Q: The target is a transcriptional regulator from Ferrovum, possibly just one domain of it, and the binder is a nanobody.

Target sequence: MKPILLAYLRTLSVSQKDELAHACNTSIGYIRKACSKGQLLSPERCVLIEQISQGVVTRKDLRPDDWHLIWPEKKQDWSMPLTQGSTN

Starting nanobody: DVQLVESGGGLVQPGGSLRLSCAYSGSISDRLFLDWYRQAPGKERELVAGIVRAVETGADSTNYADSVKGRFTISRDSAKNTVYLQMNSLKPEDTAVYYCNAVDVRGDDSRDYWGQGTQVTVSS

Here is the predicted structure of the unmutated complex.
């Protein structure tokens, strides 16, 4: 779900972007390139981005096709939408 | 589609306060980014403040440009579909057209919506 990460990054200052990239042990350029090319971020980076964004960007957003294989324990957390009727 | 209507701009003296409002309406997702931008004469449009709800926690996440931290506060009233920008301790360099922006993220698509802008002038 690259649109959600790009939308989130647009809300960050330059220093906040650098802090996010540093915490993920990468660069903001790499993250932007991965988003634009549709490349997956590592599972560790997905968890870190979710934590740093406080759930604005989720692991499911970043790995929509295989999150349930990597984090099967999270299926129950994401099957109950805030407004009902959502699917993951 | 999302529609945005801004209000609350005006002329104010340095050190004064204004509160901008942006009413948003239309078909929206629960992944809506709401932001205030501004564009001063001769400058590029810049982000001032943003607010977005984290869908897993239901909490609002806010952010601010360094130049406005401690002086400006973004907030929203979801029941009224309105986002606010409280601007305190205004300075002449805050003079700009302020725009409300919404980014509605749906799956692999996103759409930007912009209000008409409201003028804020800080002058003695």
């Amino acid at each position: 779900m690259k649109p959600i990460l790009l939308a989130y990054l647009r809300t960050l200052s330059v220093s906040q972007k650098d802090e996010l990239a540093h915490a993920c042990n990468t660069s903001i350029g790499y993250i932007r390139k991965a988003c634009s090319k549709g490349q997956l971020l590592s599972p560790e980076r997905c968890v870190l981005i979710e934590q740093i964004s406080q759930g604005v960007v989720t692991r499911k957003d970043l790995r929509p096709d295989d999150w349930h294989l990597i984090w099967p324990e999270k299926k129950q957390d994401w099957s109950m939408p805030l407004t009902q009727g959502s699917t993951n | 589609d999302v529609q945005l209507v801004e209000s609350g701009g005006g002329l104010v003296q340095p050190g004064g306060s204004l509160r901008l409002s942006c009413a948003y309406s239309g078909s929206i997702s629960d992944r809506l980014f709401l932001d205030w931008y501004r564009q001063a004469p001769g400058k590029e449009r810049e982000l001032v403040a943003g607010i977005v709800r984290a869908v897993e926690t239901g909490a609002d996440s806010t952010n601010y440009a360094d130049s406005v931290k401690g002086r400006f506060t973004i907030s929203r009233d979801s029941a009224k579909n309105t986002v606010y920008l409280q601007m305190n301790s205004l300075k002449p360099e805050d003079t700009a057209v302020y725009y409300c922006n919404a980014v509605d993220v749906r799956g692999d698509d996103s759409r930007d919506y912009w209000g008409q802008g409201t003028q804020v002038t800080v002058s003695s």

A: All structures and outcomes here are computed rather than measured, with each edit's effect inferred from how a structure prediction rates the interface.

Q: What does V105N do in the nanobody's CDR3?

A: It is predicted to be strongly deleterious. V105 rests against the target's P3 and I4, and with asparagine there the nanobody has no reliable placement on the target. A polar amide is probably a poor partner for these nonpolar side chains, which cannot replace the hydrogen bonds it makes with water. The starting sequence remains the working design.

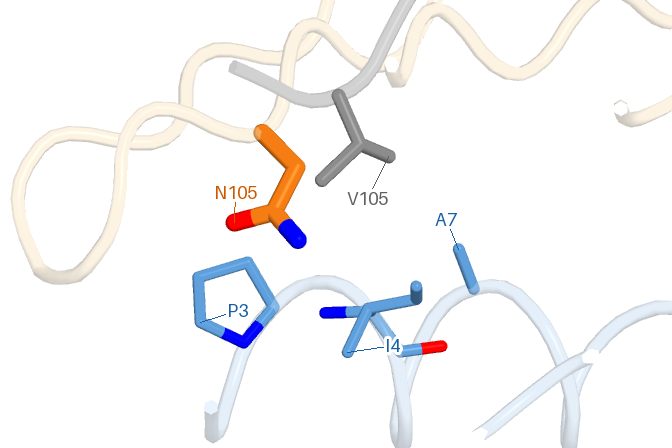
V105N is shown with target P3, I4 and A7, with the old side chain gray, the new one orange and the target's residues blue. Throughout, dashed lines are the polar contacts of just the one model drawn; the text counts only contacts that most of the models share.

Q: What about F33I/G107R, which changes CDR1 and CDR3 together?

A: This pair is also predicted to be strongly deleterious. The binder's F33 lies against target I4, A7, Y8, T11 and V56, while its G107 only grazes target M1 and P3. The mutant yields no dependable complex. Isoleucine may not cover the patch as the aromatic ring does, or arginine may disturb the loop, but the two effects cannot be separated.

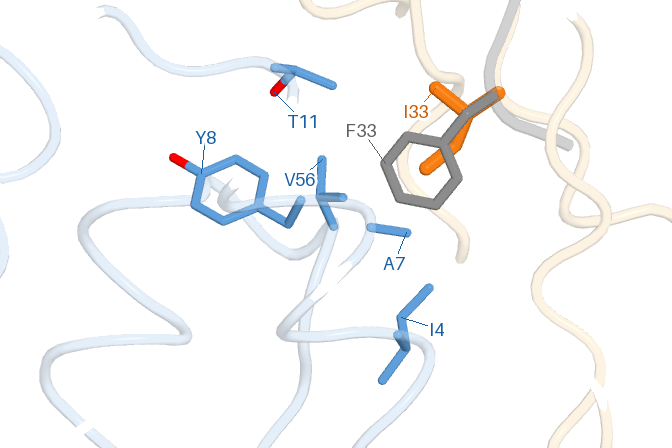
F33I is laid onto the earlier design's pose, among target I4, A7, Y8, T11 and V56.

Q: How does N101D in CDR3 fare?

A: The edit is predicted to be deleterious. N101 forms a hydrogen bond with the target's R10, and the aspartate mutant cannot be placed with confidence. An acid might seem a natural partner for arginine, so the original contact does not explain the result.

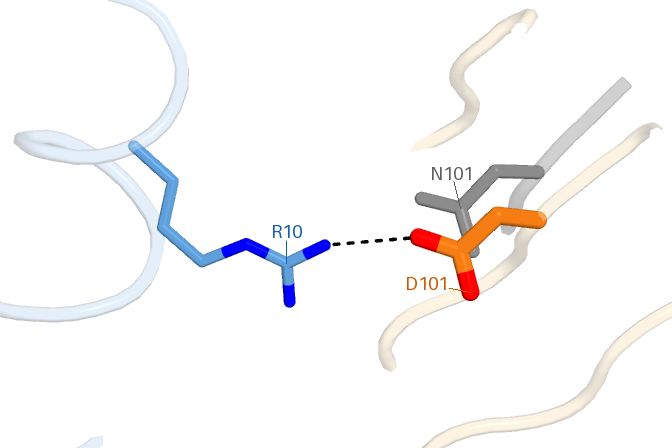
N101D is shown beside target R10.

Q: Back at position 105, what happens with V105I?

A: V105I is predicted to be beneficial, and it enters the working design. Isoleucine sits against target P3 and I4, just as valine does. It keeps the branched, nonpolar character that asparagine lacks, and its extra carbon plausibly fills the space against these residues more completely.

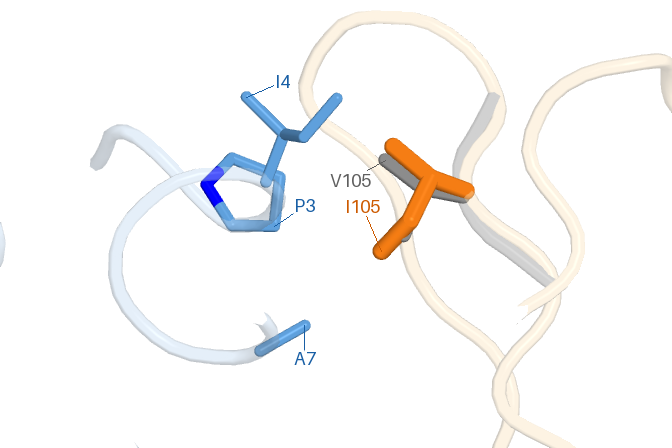
V105I appears with target P3, I4 and A7.

Q: With I105 in place, what is the effect of D108Y?

A: It is predicted to be deleterious. This CDR3 aspartate lies at the fringe of target M1, K2 and P3, whereas tyrosine only brushes P3. The ring gains no substantial contact, and the edit removes a negative charge that may suit the target's nearby lysine and amino terminus.

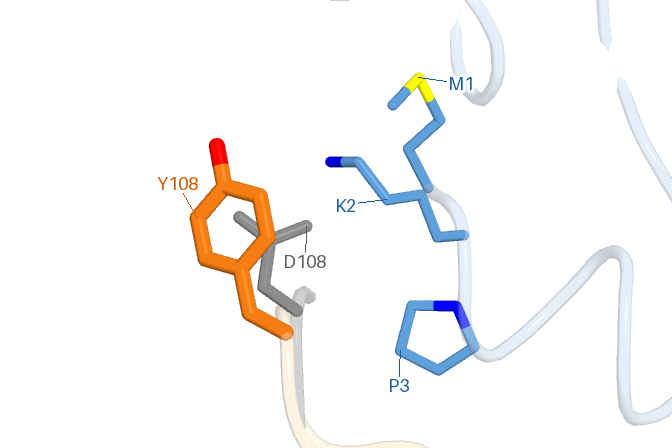
D108Y is drawn with target M1, K2 and P3.

Q: And V55L, in CDR2?

A: That one is predicted to be neutral, so the working design keeps V55. Valine and leucine both make only glancing contact with the target's G55. At the edge of the interface, a longer nonpolar side chain seems to have little to gain or disturb.

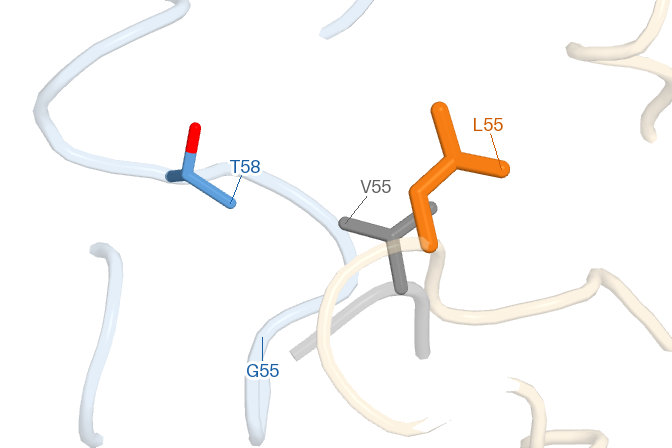
V55L is shown with target G55 and T58.

Q: What comes of G107V in CDR3?

A: The prediction is that it is strongly deleterious. Glycine hardly reaches target P3, yet the valine mutant has no convincing docked arrangement. So faint a contact does not explain the loss. Glycine can adopt backbone angles that are difficult for valine, and the loop may depend on that freedom.

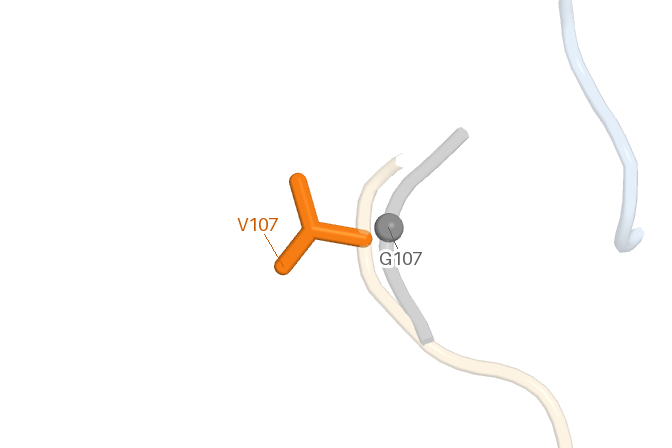
G107V is shown with no target residue close enough to be drawn.

Q: What does the CDR3 pair D109N/D112E do?

A: Together they are predicted to be beneficial, and both are carried forward. Binder position 109 skims target P3 before and after, and position 112 keeps its salt bridge to target R10. The longer glutamate may meet the arginine more comfortably, or removing the charge at 109 may help the loop. Neither edit can be credited alone.

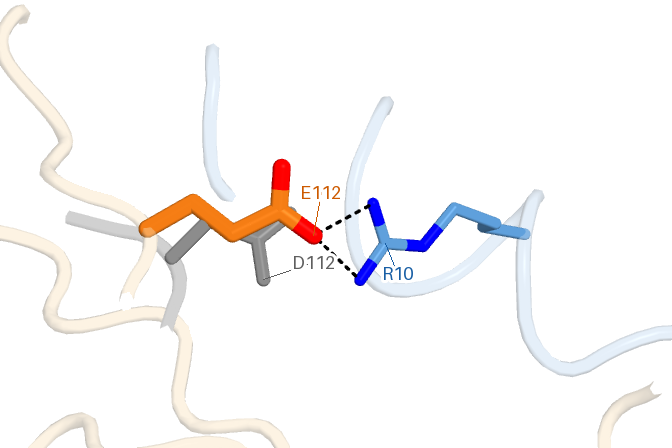
D112E is drawn next to target R10.

Q: On that background, how does D108F turn out?

A: It is predicted to be strongly deleterious. In the working design, D108 now forms a salt bridge with target K2. Phenylalanine cannot make that pairing and only grazes target M1 and P3. Farther away, the binder's A54 also loses its packing against target G55. As with tyrosine, a ring seems a poor substitute for the charge.

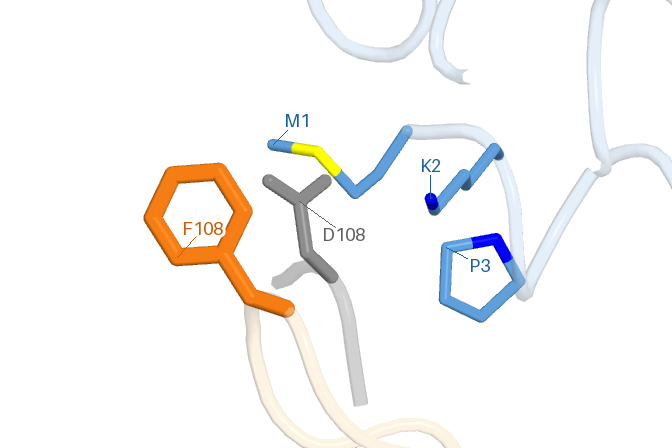
D108F appears beside target M1, K2 and P3.

Q: What about G107I/S110Y, both in CDR3?

A: This mutant is predicted to be strongly deleterious. The binder's S110 sits against target P3, which its G107 scarcely reaches, and after the edits no trustworthy pose emerges. Losing the glycine could be enough, given G107V, though a bulky tyrosine might also crowd the proline.

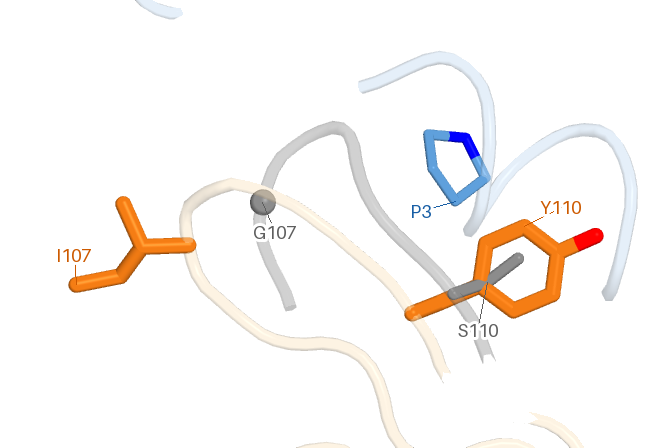
S110Y and G107I are shown with target P3.

Q: And S110G by itself?

A: It too is predicted to be strongly deleterious. With the serine side chain gone, only a marginal contact with target P3 remains. The binder's D108 also loses its salt bridge to target K2, and its E56 no longer rests on target T58. Serine may therefore help hold CDR3 in a shape that seats the whole nanobody.

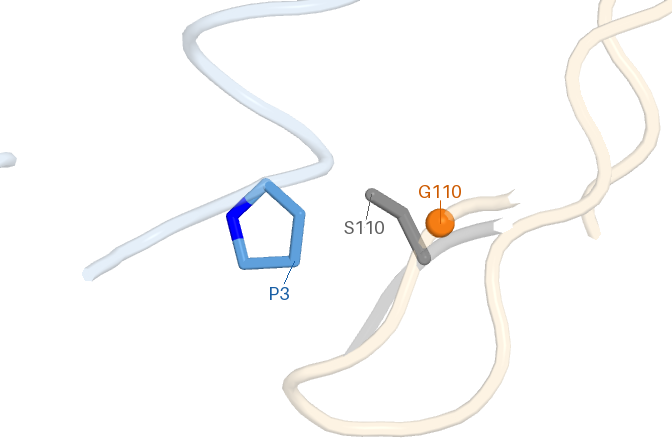
S110G is drawn beside target P3.

Q: What happens with E56Y/I105V?

A: The combination is predicted to be strongly deleterious. In CDR2, E56 lies against target T58 and forms a salt bridge with target K74, despite being near the like-charged E50. Tyrosine only skims target E50, G55 and D77. Target G55 gains a backbone hydrogen bond with binder V55 but loses its packing with binder A54. Valine at 105 still meets target P3 and I4, but it reverses an earlier gain, so tyrosine cannot take all the blame.

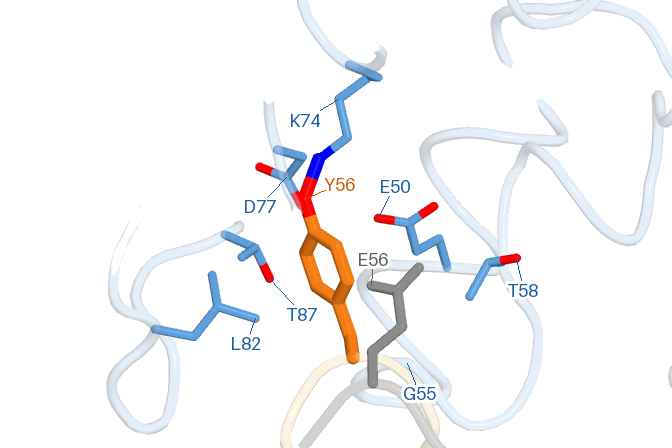
E56Y is shown with target E50, G55, T58, K74, D77, L82 and T87.

Q: How does R31D in CDR1 compare with the working design?

A: Reversing this charge is predicted to be strongly deleterious. R31 leans on target I4, donates a hydrogen bond to the backbone of target V56 and forms a salt bridge with target D61. The mutant has no reliable placement. Aspartate is much shorter, cannot donate that bond and would probably repel D61.

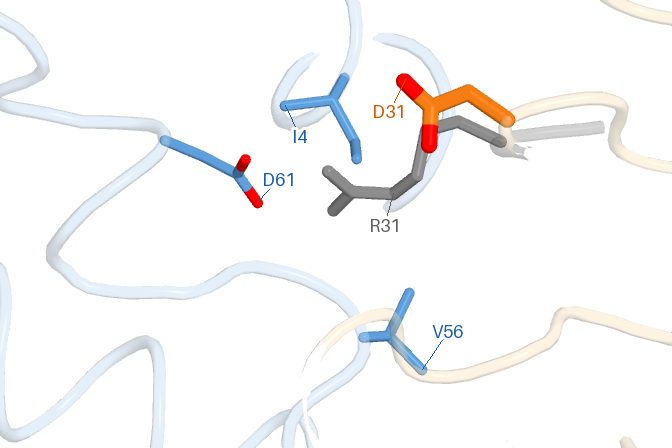
R31D is laid onto the earlier design's pose, with target I4, V56 and D61.

Q: What does N109Y do in CDR3?

A: It is predicted to be neutral, and N109 stays. Either side chain makes only passing contact with target P3. Unlike its neighbour at 108, this position seems able to accommodate a ring, perhaps because it has no substantial interaction to lose.

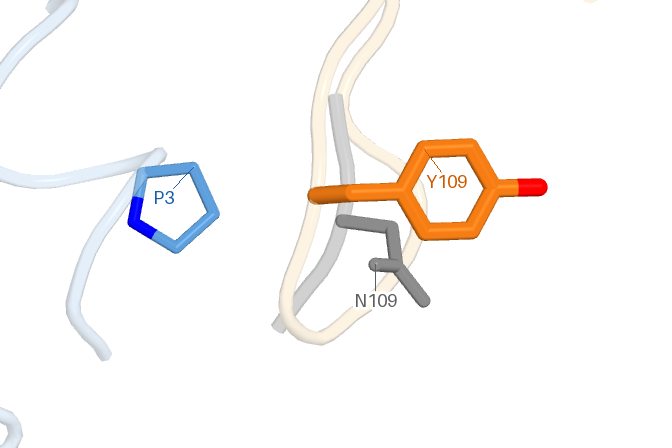
N109Y appears with target P3.

Q: What about E56Y/S110P?

A: These edits are predicted to be strongly deleterious together. In the working design, E56 engages target T58 and K74 and S110 rests on target P3, while the mutant's position is too uncertain to describe. Tyrosine removes the charge that pairs with the lysine, and proline restricts the CDR3 backbone. Either or both could be responsible.

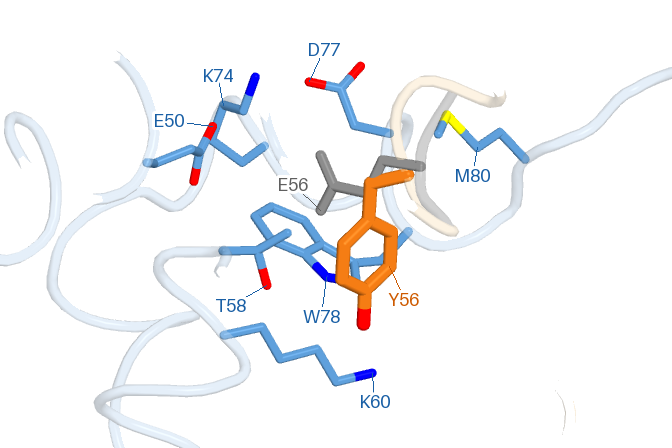
E56Y is drawn with target E50, T58, K60, K74, D77, W78 and M80.

Q: How does D35T in CDR1 fare?

A: D35T is predicted to be strongly deleterious. Aspartate lightly touches target R10 and T11, whereas threonine brushes only T11, and the hydrogen bond from binder N101 to target R10 disappears. Although its direct contact is slight, the acid may help create a negative environment that positions the arginine.

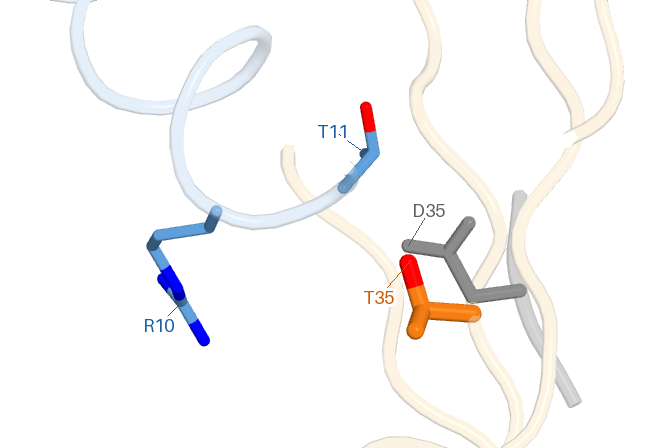
D35T is shown beside target R10 and T11.

Q: Returning to position 31, what is the effect of R31K?

A: Lysine is predicted to be deleterious. It keeps the packing on target I4, the hydrogen bond to the V56 backbone and the salt bridge with D61, although binder A54 loses its packing on target G55. Charge alone seems insufficient. Arginine's flat, branched tip may make the same interactions with better geometry.

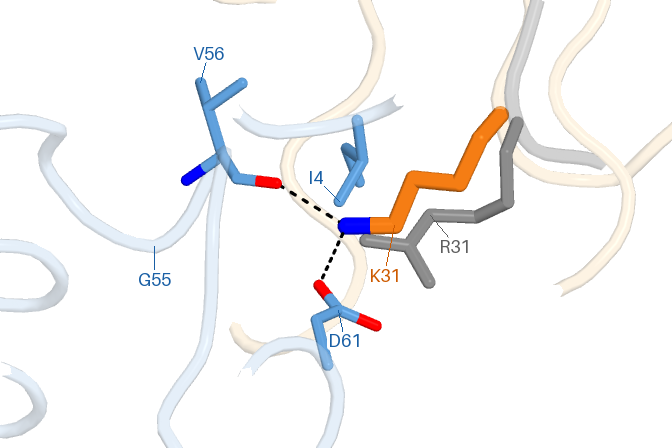
R31K appears with target I4, G55, V56 and D61.

Q: What comes of A54I in CDR2?

A: This edit is predicted to be beneficial and joins the working design. Alanine lies against target G55 and V56, and isoleucine against G55 alone. Binder E56 also loses its packing on target T58, and binder N101 its hydrogen bond to target R10. The contacts do not explain the gain, though a larger nonpolar side chain might cover the target's glycine more closely.

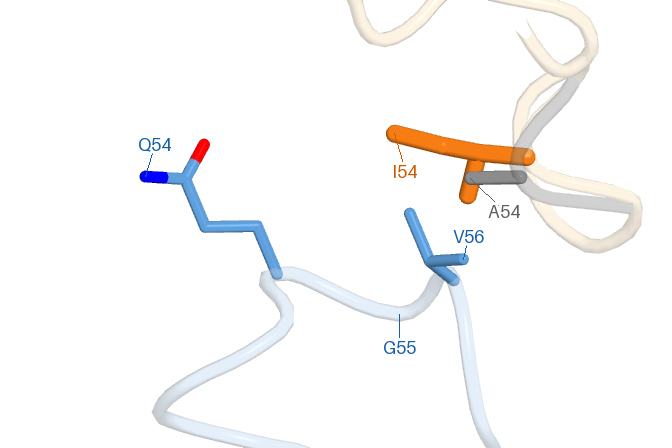
A54I is drawn with target Q54, G55 and V56.

Q: And E56Q/D108Y?

A: The pair is predicted to be strongly deleterious. Glutamine removes the like-charge encounter with target E50 and settles against target W78. Tyrosine lies against target K2 but gives up the salt bridge to it. That loss fits the earlier results for rings at binder position 108, although the contribution of E56Q is not isolated.

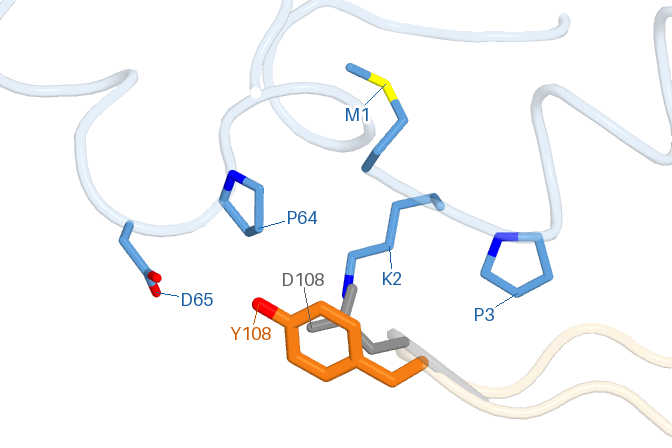
D108Y is shown with target M1, K2, P3, P64 and D65.

Q: Which design comes out best overall?

A: It is the working design carrying A54I/V105I/D109N/D112E. Its predicted interface is far better than the starting one, and is modelled with moderate confidence.

Final nanobody: DVQLVESGGGLVQPGGSLRLSCAYSGSISDRLFLDWYRQAPGKERELVAGIVRIVETGADSTNYADSVKGRFTISRDSAKNTVYLQMNSLKPEDTAVYYCNAVDIRGDNSREYWGQGTQVTVSS

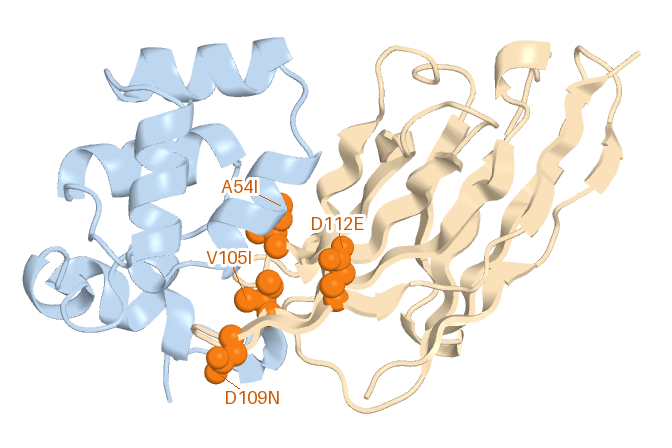
The whole final complex is shown with the target pale blue, the binder pale orange and the side chains that differ from the start as orange spheres.

Q: What does this target want from a binder?

A: The predictions favor a nonpolar core flanked by matched charges. Binder F33 covers target I4, A7, Y8, T11 and V56, though no single edit tests it. Against target P3 and I4, position 105 does better with isoleucine than valine, and far worse with asparagine. In CDR2, isoleucine is preferred to alanine at 54, over target G55, while binder V52 meets target V56. The framework's L47 and N63 hold target T11.

Around that core, the predictions favor arginine at 31 for target D61 and the V56 backbone, and aspartate at 108 for target K2. Target R10 is met by binder Y37 and E112, the latter favored together with N109. Near that arginine, binder D35 and N101 are best retained.

In CDR3, they favor keeping the small G107 and S110, possibly for the loop's shape. The main things to avoid are bulk at 107, aromatic rings at 108, an acid at 31 and a polar amide at 105. Replacing binder E56 is unfavorable in every pairing tried, but its own role is unresolved. Positions 55 and 109 tolerate leucine and tyrosine, respectively, with no predicted gain.